The target is a DUF1697 domain-containing protein from Streptomycetaceae: MAPGSGRARRGNEEGTRTHMRTVPSDATDVTAPAGQTDPTYIAFLRAVNVPGRKVEMARLREVLTQLGFTGARTYIASGNAFFTGAGNDRARIVERVEAGLAETFGFEVPTILRTTDELRTELAASPFVGRQPAPDERFSMVYSSGPLTDGGFPLRSAKGDWEVLGACGATAYVRWRLVNGRPVNPVPAIEKTFGVQATGRFFHTSEKILAAAGKG

The starting design is a 91-residue minibinder: SEEEAYQERRDAVDAFLERLSSLMLFVAGLAGELYDLDDEEGVAKLLRDMQKLVDVYLDSITAYGVPASVIARLRRAAEAYLREAVEEARQ

A model of the two together, with the target as the first chain:
């Protein structure tokens, strides 16, 4: 976790700016919010709606509205929220959302942020496009708070029950198998390996999340 | 020590909640796929199987001396959250 580990020489906004809702050209990366004047954000909440960590969807929508965001909506209990009107300062948006959630619900809710354009790009870049998992197989997107650089892909569990096939920016593509009909959880290992916070969604759930975000 | 034992019980409950959180994500995803196939019976079976798995997770923490009343509350809450996750996956 190095400040400026993006070593990323992500240029200032002037490098790829557009004034319209156009998809960025091949000279610009769609993971940046450049070219959108009011991006739709998707907030993936981590570890909600288990005992002691109830996040009611109506209250979640109220928090987002009170922060001044527009069109707050939610999708399913795993904690997926959508909004516009938040601007382009991603670190500030996450900070405000996490503070509002902590104040309202009384516990910290790590929140991982994407735009709909970023999710669309990440889904399209996925090795899972057009594939159906085998009955004992699952395909997941693991959304992280920071870059997944130098991962040495594919990254495999010692038991061979999950494999990170690759990443697109801060999102990992994970194939995993049920063990005796039971799920395995690759997220803690990814968090430890890369020093990030993360939360997973099935690939097909992520497709539904993107579709739900577009319906607002 | 007694303090270490208390901390081990707290760590065991926290580990259960992390496992349950992962299970909730699995249930939401799989129930959604089954509903897309109009497989209501598969969803019902999924819910039953996951409730049995919650029982297995809870059994794993009894060895740490977690009170039975706490176990019963965790079970009831987990079952309620599992039903909610399944129902919301219909969307």
């Amino acid at each position: 976790m190095a400040p400026g580990s993006g070593r990323a020489r992500r240029g200032n906004e002037e490098g790829t700016r557009t004034h319209m809702r156009t998809v960025p050209s091949d000279a610009t990366d769609v993971t940046a919010p450049a070219g959108q004047t009011d991006p739709t954000y998707i907030a993936f909440l981590r570890a909600v709606n288990v005992p002691g960590r109830k996040v009611e969807m109506a209250r979640l929508r109220e928090v987002l509205t009170q922060l001044g965001f527009t069109g707050a909506r939610t999708y399913i209990a795993s904690g997926n929220a959508f909004f516009t009107g938040a601007g382009n300062d991603r670190a500030r948006i996450v900070e405000r959302v996490e503070a509002g959630l902590a104040e309202t619900f009384g516990f910290e809710v790590p929140t991982i942020l994407r735009t709909t354009d970023e999710l669309r790009t990440e889904l399209a870049a996925s090795p899972f496009v057009g594939r159906q998992p085998a009955p004992d197989e699952r395909f997941s997107m693991v959304y992280s708070s920071g870059p997944l650089t130098d991962g040495g892909f594919p990254l495999r569990s010692a038991k061979g029950d999950w494999e990170v096939l690759g990443a697109c920016g801060a999102t990992a593509y994970v194939r995993w198998r049920l063990v005796n009909g039971r799920p395995v959880n690759p997220v803690p290992a990814i968090e430890k390996t890369f020093g990030v916070q993360a939360t997973g969604r099935f690939f097909h759930t992520s497709e539904k999340i993107l579709a739900a975000a577009g319906k607002g | 020590s007694e303090e270490e034992a208390y901390q081990e019980r707290r760590d065991a409950v926290d580990a259960f909640l992390e496992r349950l959180s992962s299970l909730m994500l699995f249930v939401a995803g799989l129930a959604g796929e089954l509903y897309d196939l109009d497989d209501e019976e598969g969803v019902a079976k999924l819910l039953r199987d996951m409730q049995k798995l919650v029982d297995v997770y809870l059994d794993s923490i009894t060895a740490y001396g977690v009170p039975a009343s706490v176990i019963a509350r965790l079970r009831r809450a987990a079952e309620a959250y599992l039903r909610e996750a399944v129902e919301e996956a219909r969307q």

At the outset, the binder's first helix lies against target S78, W176, P183, N185 and F202 and forms a salt bridge with target K208. Its third helix meets the target loops around P51 and A77. All structures and binding changes here are computed, and only experiments could confirm them.

## Variant 1

What does L25->E do in the binder's first helix?

Result: Predicted binding is much weaker. L25 rests against target S78, whereas the glutamate variant has no reliable binding pose. Burying a charge may be costly in this setting. The starting design remains the parent, the best design so far.

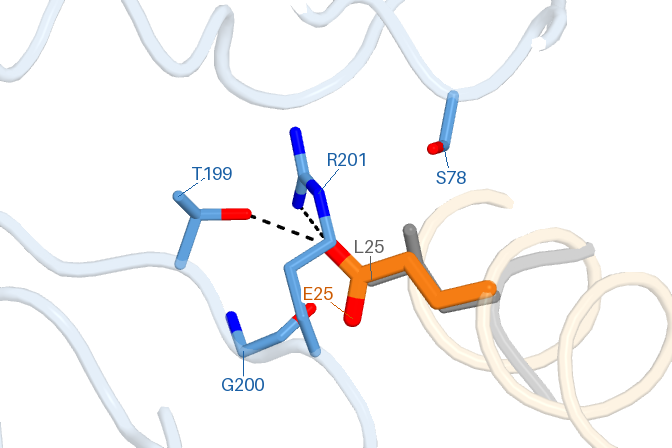
L25->E beside target S78, T199 and G200, with the old side chain gray, the new one orange and target residues blue. These views use one predicted model apiece and draw its polar contacts as dashes; only those that persist from model to model count as bonds in the text.

## Variant 2

How does E84->W in the third helix fare?

Result: The variant is predicted to bind more tightly and becomes the parent. A salt bridge to target K54 gives way to packing against target N49, M57 and A77, and binder M24 also reaches N49. The broad ring may repay the lost charge pair by covering more surface.

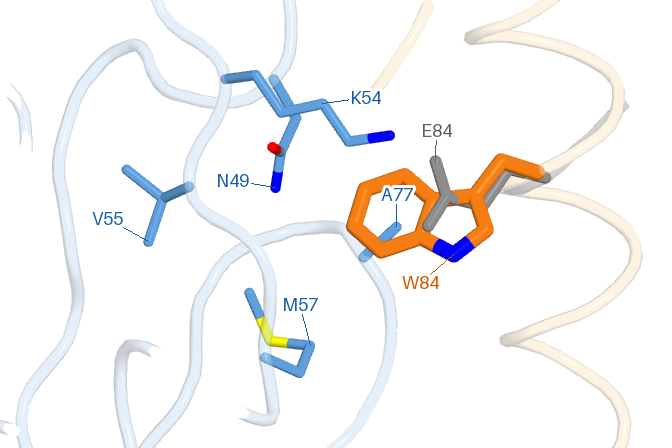
E84->W among target N49, K54, M57 and A77.

## Variant 3

What follows from combining L25->E/F26->L/A77->E?

Result: Predicted binding is stronger, and all three mutations carry forward. Binder E25 leaves target S78 to hydrogen-bond with N185, T199 and the G200 backbone. Binder L26 keeps target W176, P183 and F202 while trading L178 for N185. In the third helix, position 77 still touches target P51.

The smaller residue at 26 may let E25 reach polar partners, but W84 and E77 were also absent when it was first tried, so the cause is uncertain.

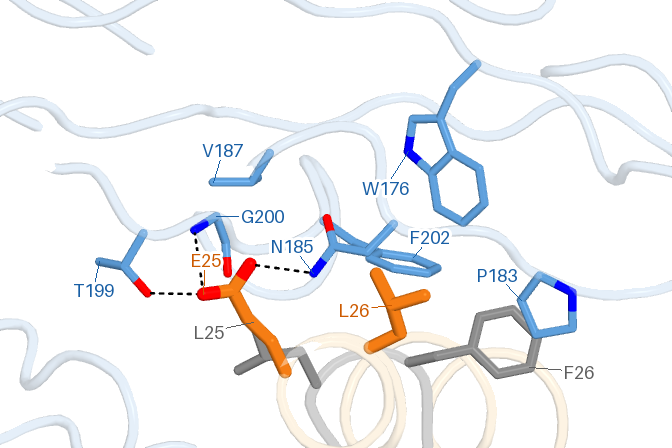
F26->L and L25->E with target W176, P183, N185, T199, G200 and F202.

## Variant 4

Does E33->Q, further along the first helix, make a difference?

Result: It is predicted to weaken binding greatly. In the parent, E33 lies against target R138 and H204 and forms a salt bridge with the arginine. Glutamine has a similar size but no charge, and the variant cannot be placed reliably, suggesting that the charge pair matters.

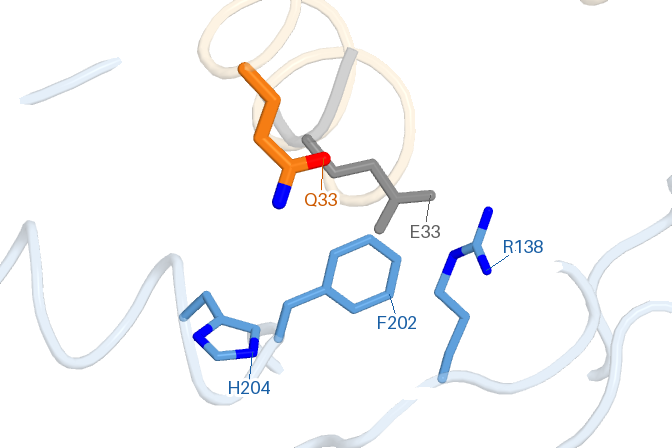
E33->Q near target R138, F202 and H204.

## Variant 5

How does the first helix take E25->L/A31->V/E33->D?

Result: This variant is predicted to bind far more weakly, with no dependable pose. Leucine cannot make E25's side-chain hydrogen bonds, and aspartate may be too short to pair well with target R138. Binder A31 has no consistent target contact in the parent. The separate effects are unresolved.

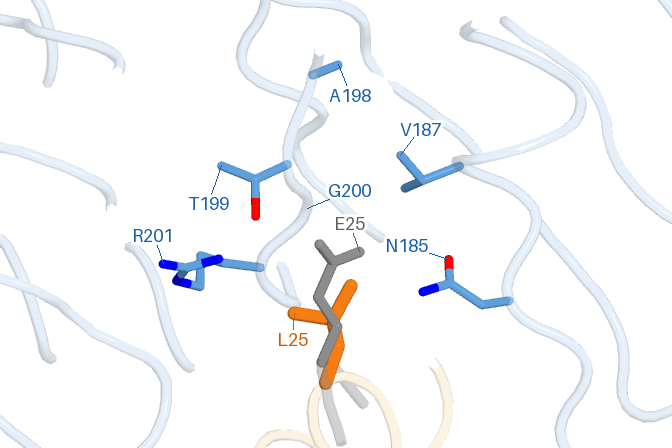
E25->L near target N185, T199 and G200, with the variant overlaid on the parent's pose.

## Variant 6

What happens with L23->F at the interface's edge?

Result: Predicted binding is much weaker. L23 only grazes target P183, and phenylalanine packs against it more fully. However, binder E25 loses its hydrogen bonds to target N185 and G200, and binder M24 leaves target V50. The larger ring may shift the helix, gaining local contact at the expense of its neighbours.

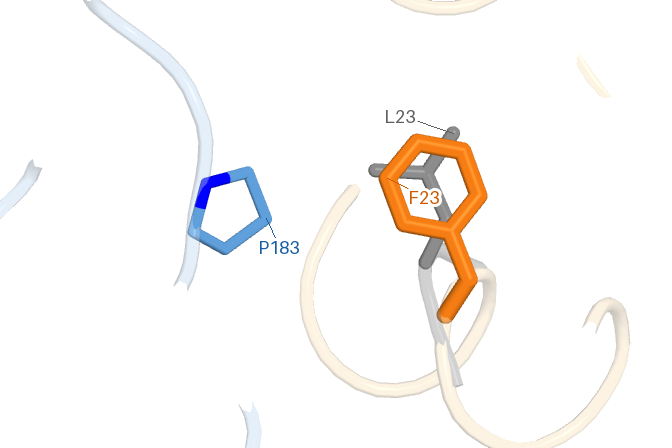
L23->F beside target P183.

## Variant 7

What comes of reshaping the first helix with M24->I/L26->S/L30->F?

Result: Together they are predicted to weaken binding sharply. Position 30 adds target R138, W176 and L178 to its contacts with P183 and F202. Yet binder S26 loses target W176 and N185, I24 only brushes target V50, and E25 loses its bond to target N185 while pairing with R201. The new contacts apparently cannot make up for those lost.

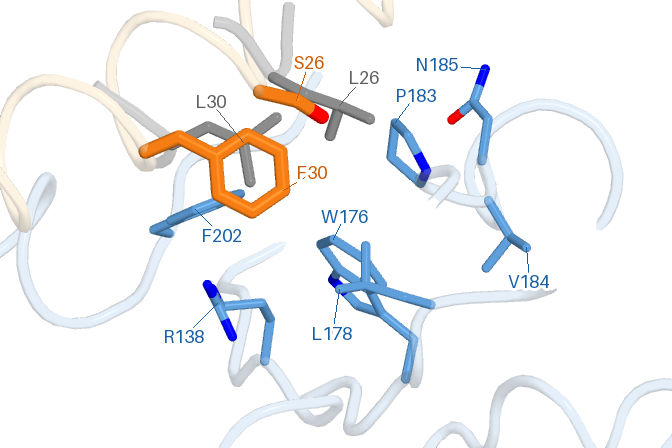
L30->F and L26->S among target R138, W176, L178, P183 and F202.

## Variant 8

Where does M24->F/E25->L/L46->M lead?

Result: Predicted binding is far weaker, and no convincing pose emerges. The mutations enlarge a side chain that rests on target V50 and remove E25's hydrogen-bonding group, either of which could contribute. Binder L46, in the second helix, has no stable target contact in the parent.

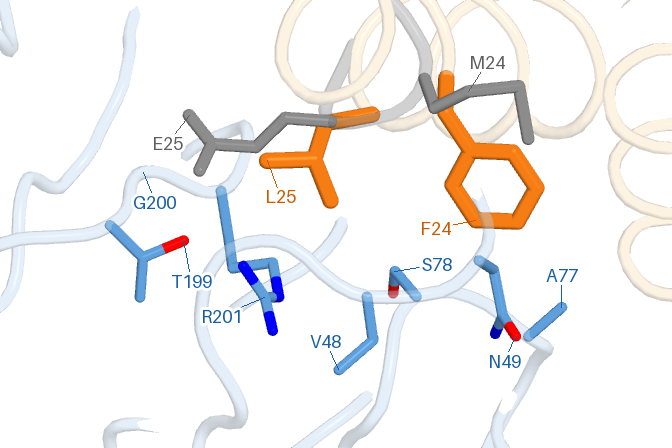
E25->L and M24->F near target N49, S78, T199 and G200.

## Variant 9

What if W84->E restores the original residue?

Result: Predicted binding is essentially unchanged, and the parent keeps W84. Packing against target N49 and A77 is exchanged for the salt bridge to K54, while binder E88 gains a hydrogen bond to the backbone of target A77. Tryptophan's earlier advantage thus seems to depend on the rest of the interface.

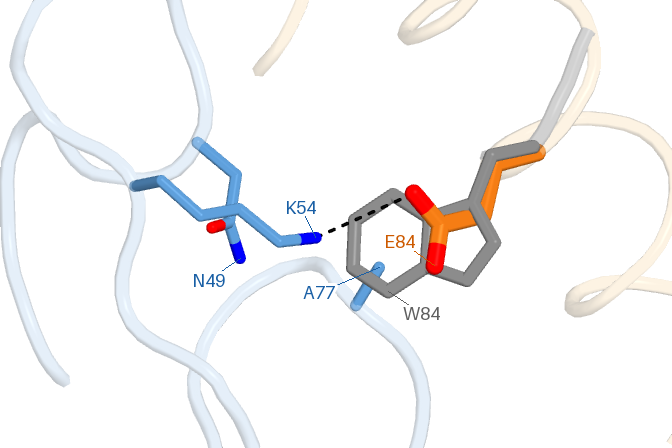
W84->E with target N49, K54 and A77.

## Variant 10

How does G32->S/E33->S/E88->D compare with the parent?

Result: It is predicted to bind much more weakly and has no trustworthy pose. In the parent, G32 skims target H204 and K208, and E88 touches target A77. Serine at 33 cannot form the salt bridge to target R138, a plausible cause given the glutamine variant, though the other mutations may contribute.

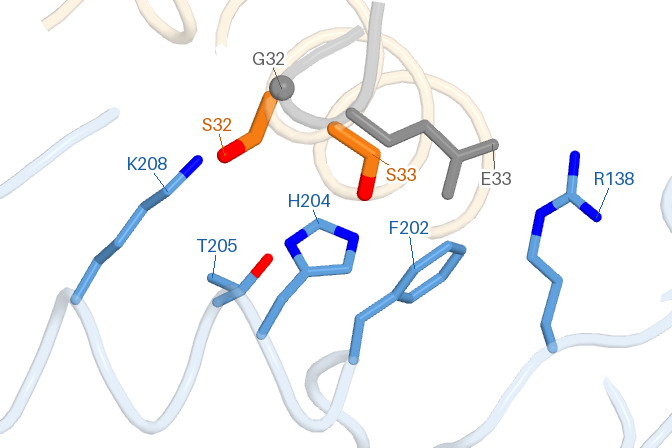
E33->S and G32->S near target R138, H204 and K208, with the variant placed on the parent's pose.

## Variant 11

What is the effect of L26->I/E33->R/E77->N?

Result: Predicted binding is much weaker, and the binder's placement is uncertain. Arginine at 33 would face target R138 with a like charge. Isoleucine branches closer to the backbone than leucine and may fit differently against target W176 and F202, while binder N77 alters a contact with target P51. Repulsion is a reasonable explanation, but is not tested alone.

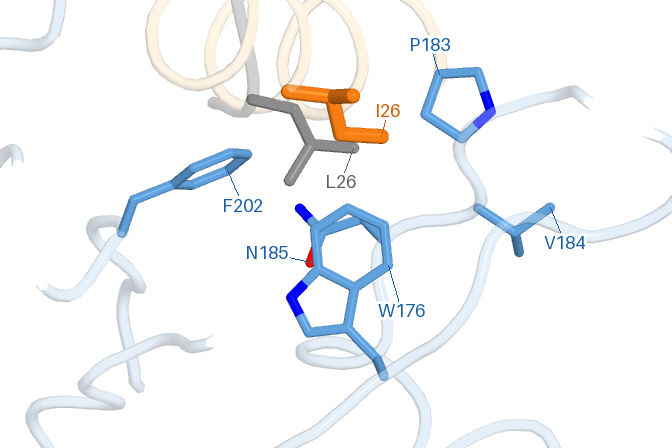
L26->I near target W176, P183 and F202, with the variant superimposed on the parent's pose.

## Variant 12

How does the interface respond to S22->R/L26->D/E33->F?

Result: The variant is predicted to bind more weakly. Binder R22 gains a salt bridge to target E191 and a hydrogen bond to the A198 backbone, but approaches the target's positive R46. Binder D26 hydrogen-bonds to target N185 yet loses P183. Binder F33 lies against target F202 and H204 without the R138 salt bridge, and binder E25 loses its bond to target N185. The new interactions may offset part of the loss.

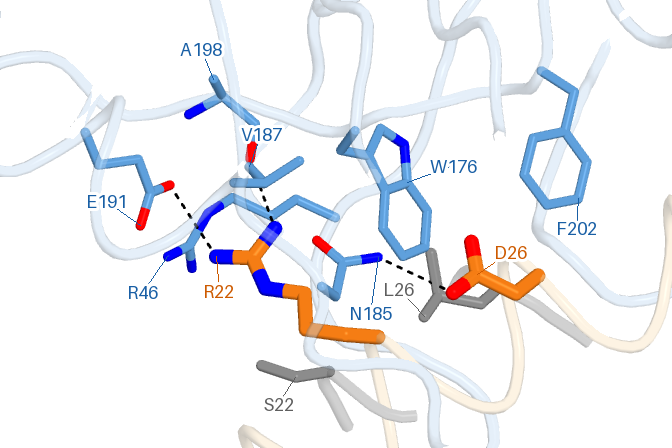
S22->R and L26->D among target R46, W176, N185, E191 and A198.

## Variant 13

What does E25->L do by itself?

Result: This reversal is predicted to weaken binding greatly, leaving no reliable pose. Leucine's side chain cannot hydrogen-bond to target N185, T199 or G200, which suggests that the parent depends on those bonds. The starting design favored leucine here, so the preferred residue changes with its surroundings.

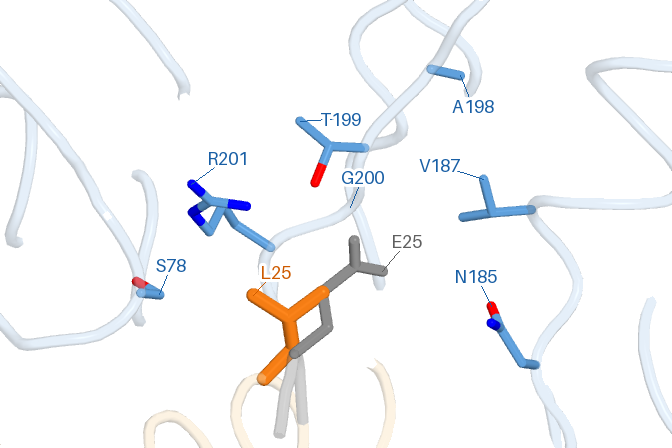
E25->L beside target S78, N185, T199 and G200.

## Variant 14

What about L26->E, one position along?

Result: Predicted binding is far weaker, with no well-defined complex. L26 sits against target W176, P183, N185 and F202. This largely nonpolar patch probably offers too little compensation for stripping water from a carboxylate.

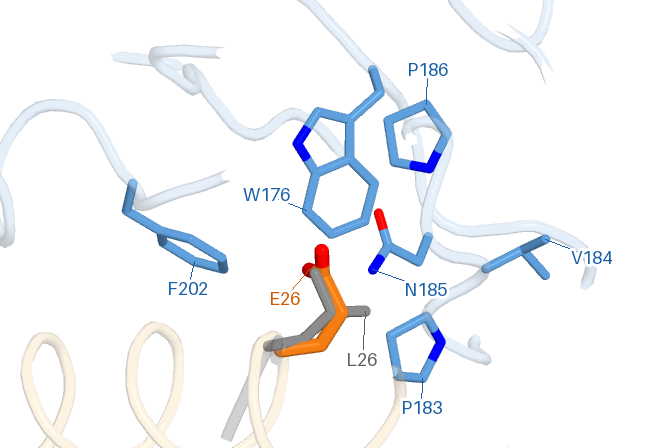
L26->E near target W176, P183, N185 and F202, with the variant overlaid on the parent's pose.

## Variant 15

How does E25->H/A28->W/L74->T play out?

Result: The variant is predicted to bind much more weakly and cannot be positioned with confidence. Histidine may not reproduce E25's hydrogen bonds. Tryptophan may crowd target I76, S78 and T205, which binder A28 touches lightly, and threonine offers less nonpolar surface to target P51. Any of these could be responsible.

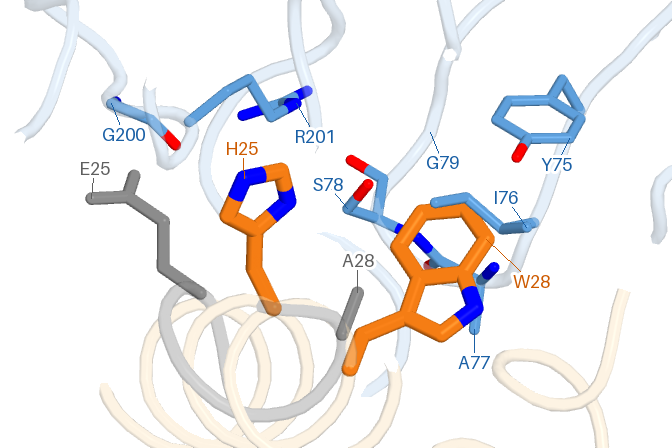
E25->H and A28->W near target I76, S78 and G200, with the variant placed on the parent's pose.

## Variant 16

What happens when E25->L/G29->D/L30->D redistributes the first helix's charge?

Result: Predicted binding is much weaker. Binder D29 hydrogen-bonds to target T205, where glycine's backbone bonded to H204. Binder D30 trades packing against target P183 and F202 for a salt bridge to R138. Meanwhile, L25 returns to target S78 and binder S22 loses target N185. The new polar pairs seem a poor substitute for E25's bonds and L30's packing.

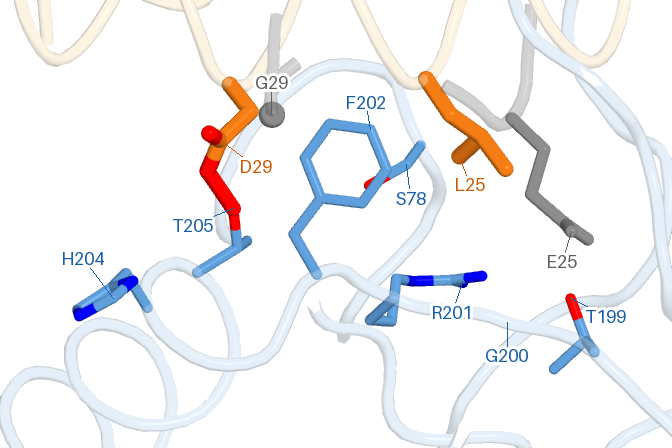
E25->L and G29->D with target S78, G200, F202, H204 and T205.

## The resulting design

The best design is variant 3, which carries L25->E/F26->L/A77->E/E84->W relative to the start. It is predicted to bind far more tightly than the starting design, with a confidently modelled interface.

Its sequence is: SEEEAYQERRDAVDAFLERLSSLMELVAGLAGELYDLDDEEGVAKLLRDMQKLVDVYLDSITAYGVPASVIARLRREAEAYLRWAVEEARQ

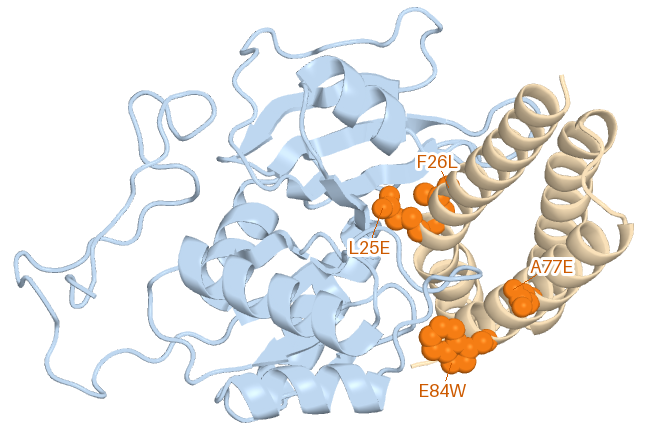
The final complex, with the target pale blue, the binder pale orange and side chains that differ from the start as orange spheres.

## What this target wants

The predictions favor a first helix with glutamates flanking a nonpolar patch. Binder E25 hydrogen-bonds to target N185, T199 and G200, while binder E33 pairs with target R138. Between them, leucines at 26 and 30 cover target P183 and F202, with L26 also reaching target W176. Single mutations support E25, L26 and E33, although E25 is favored only in the company of the other retained mutations.

The modelled interface also pairs binder D36 with target K208 and sets binder L17, L20, L74 and Y81 around target P51. Position 84 is more forgiving, accepting tryptophan or glutamate in the final setting.

The predictions argue against removing the negative charge at 33, placing a charge at 26, enlarging 23 to phenylalanine, or gaining new contacts at the cost of E25's hydrogen bonds.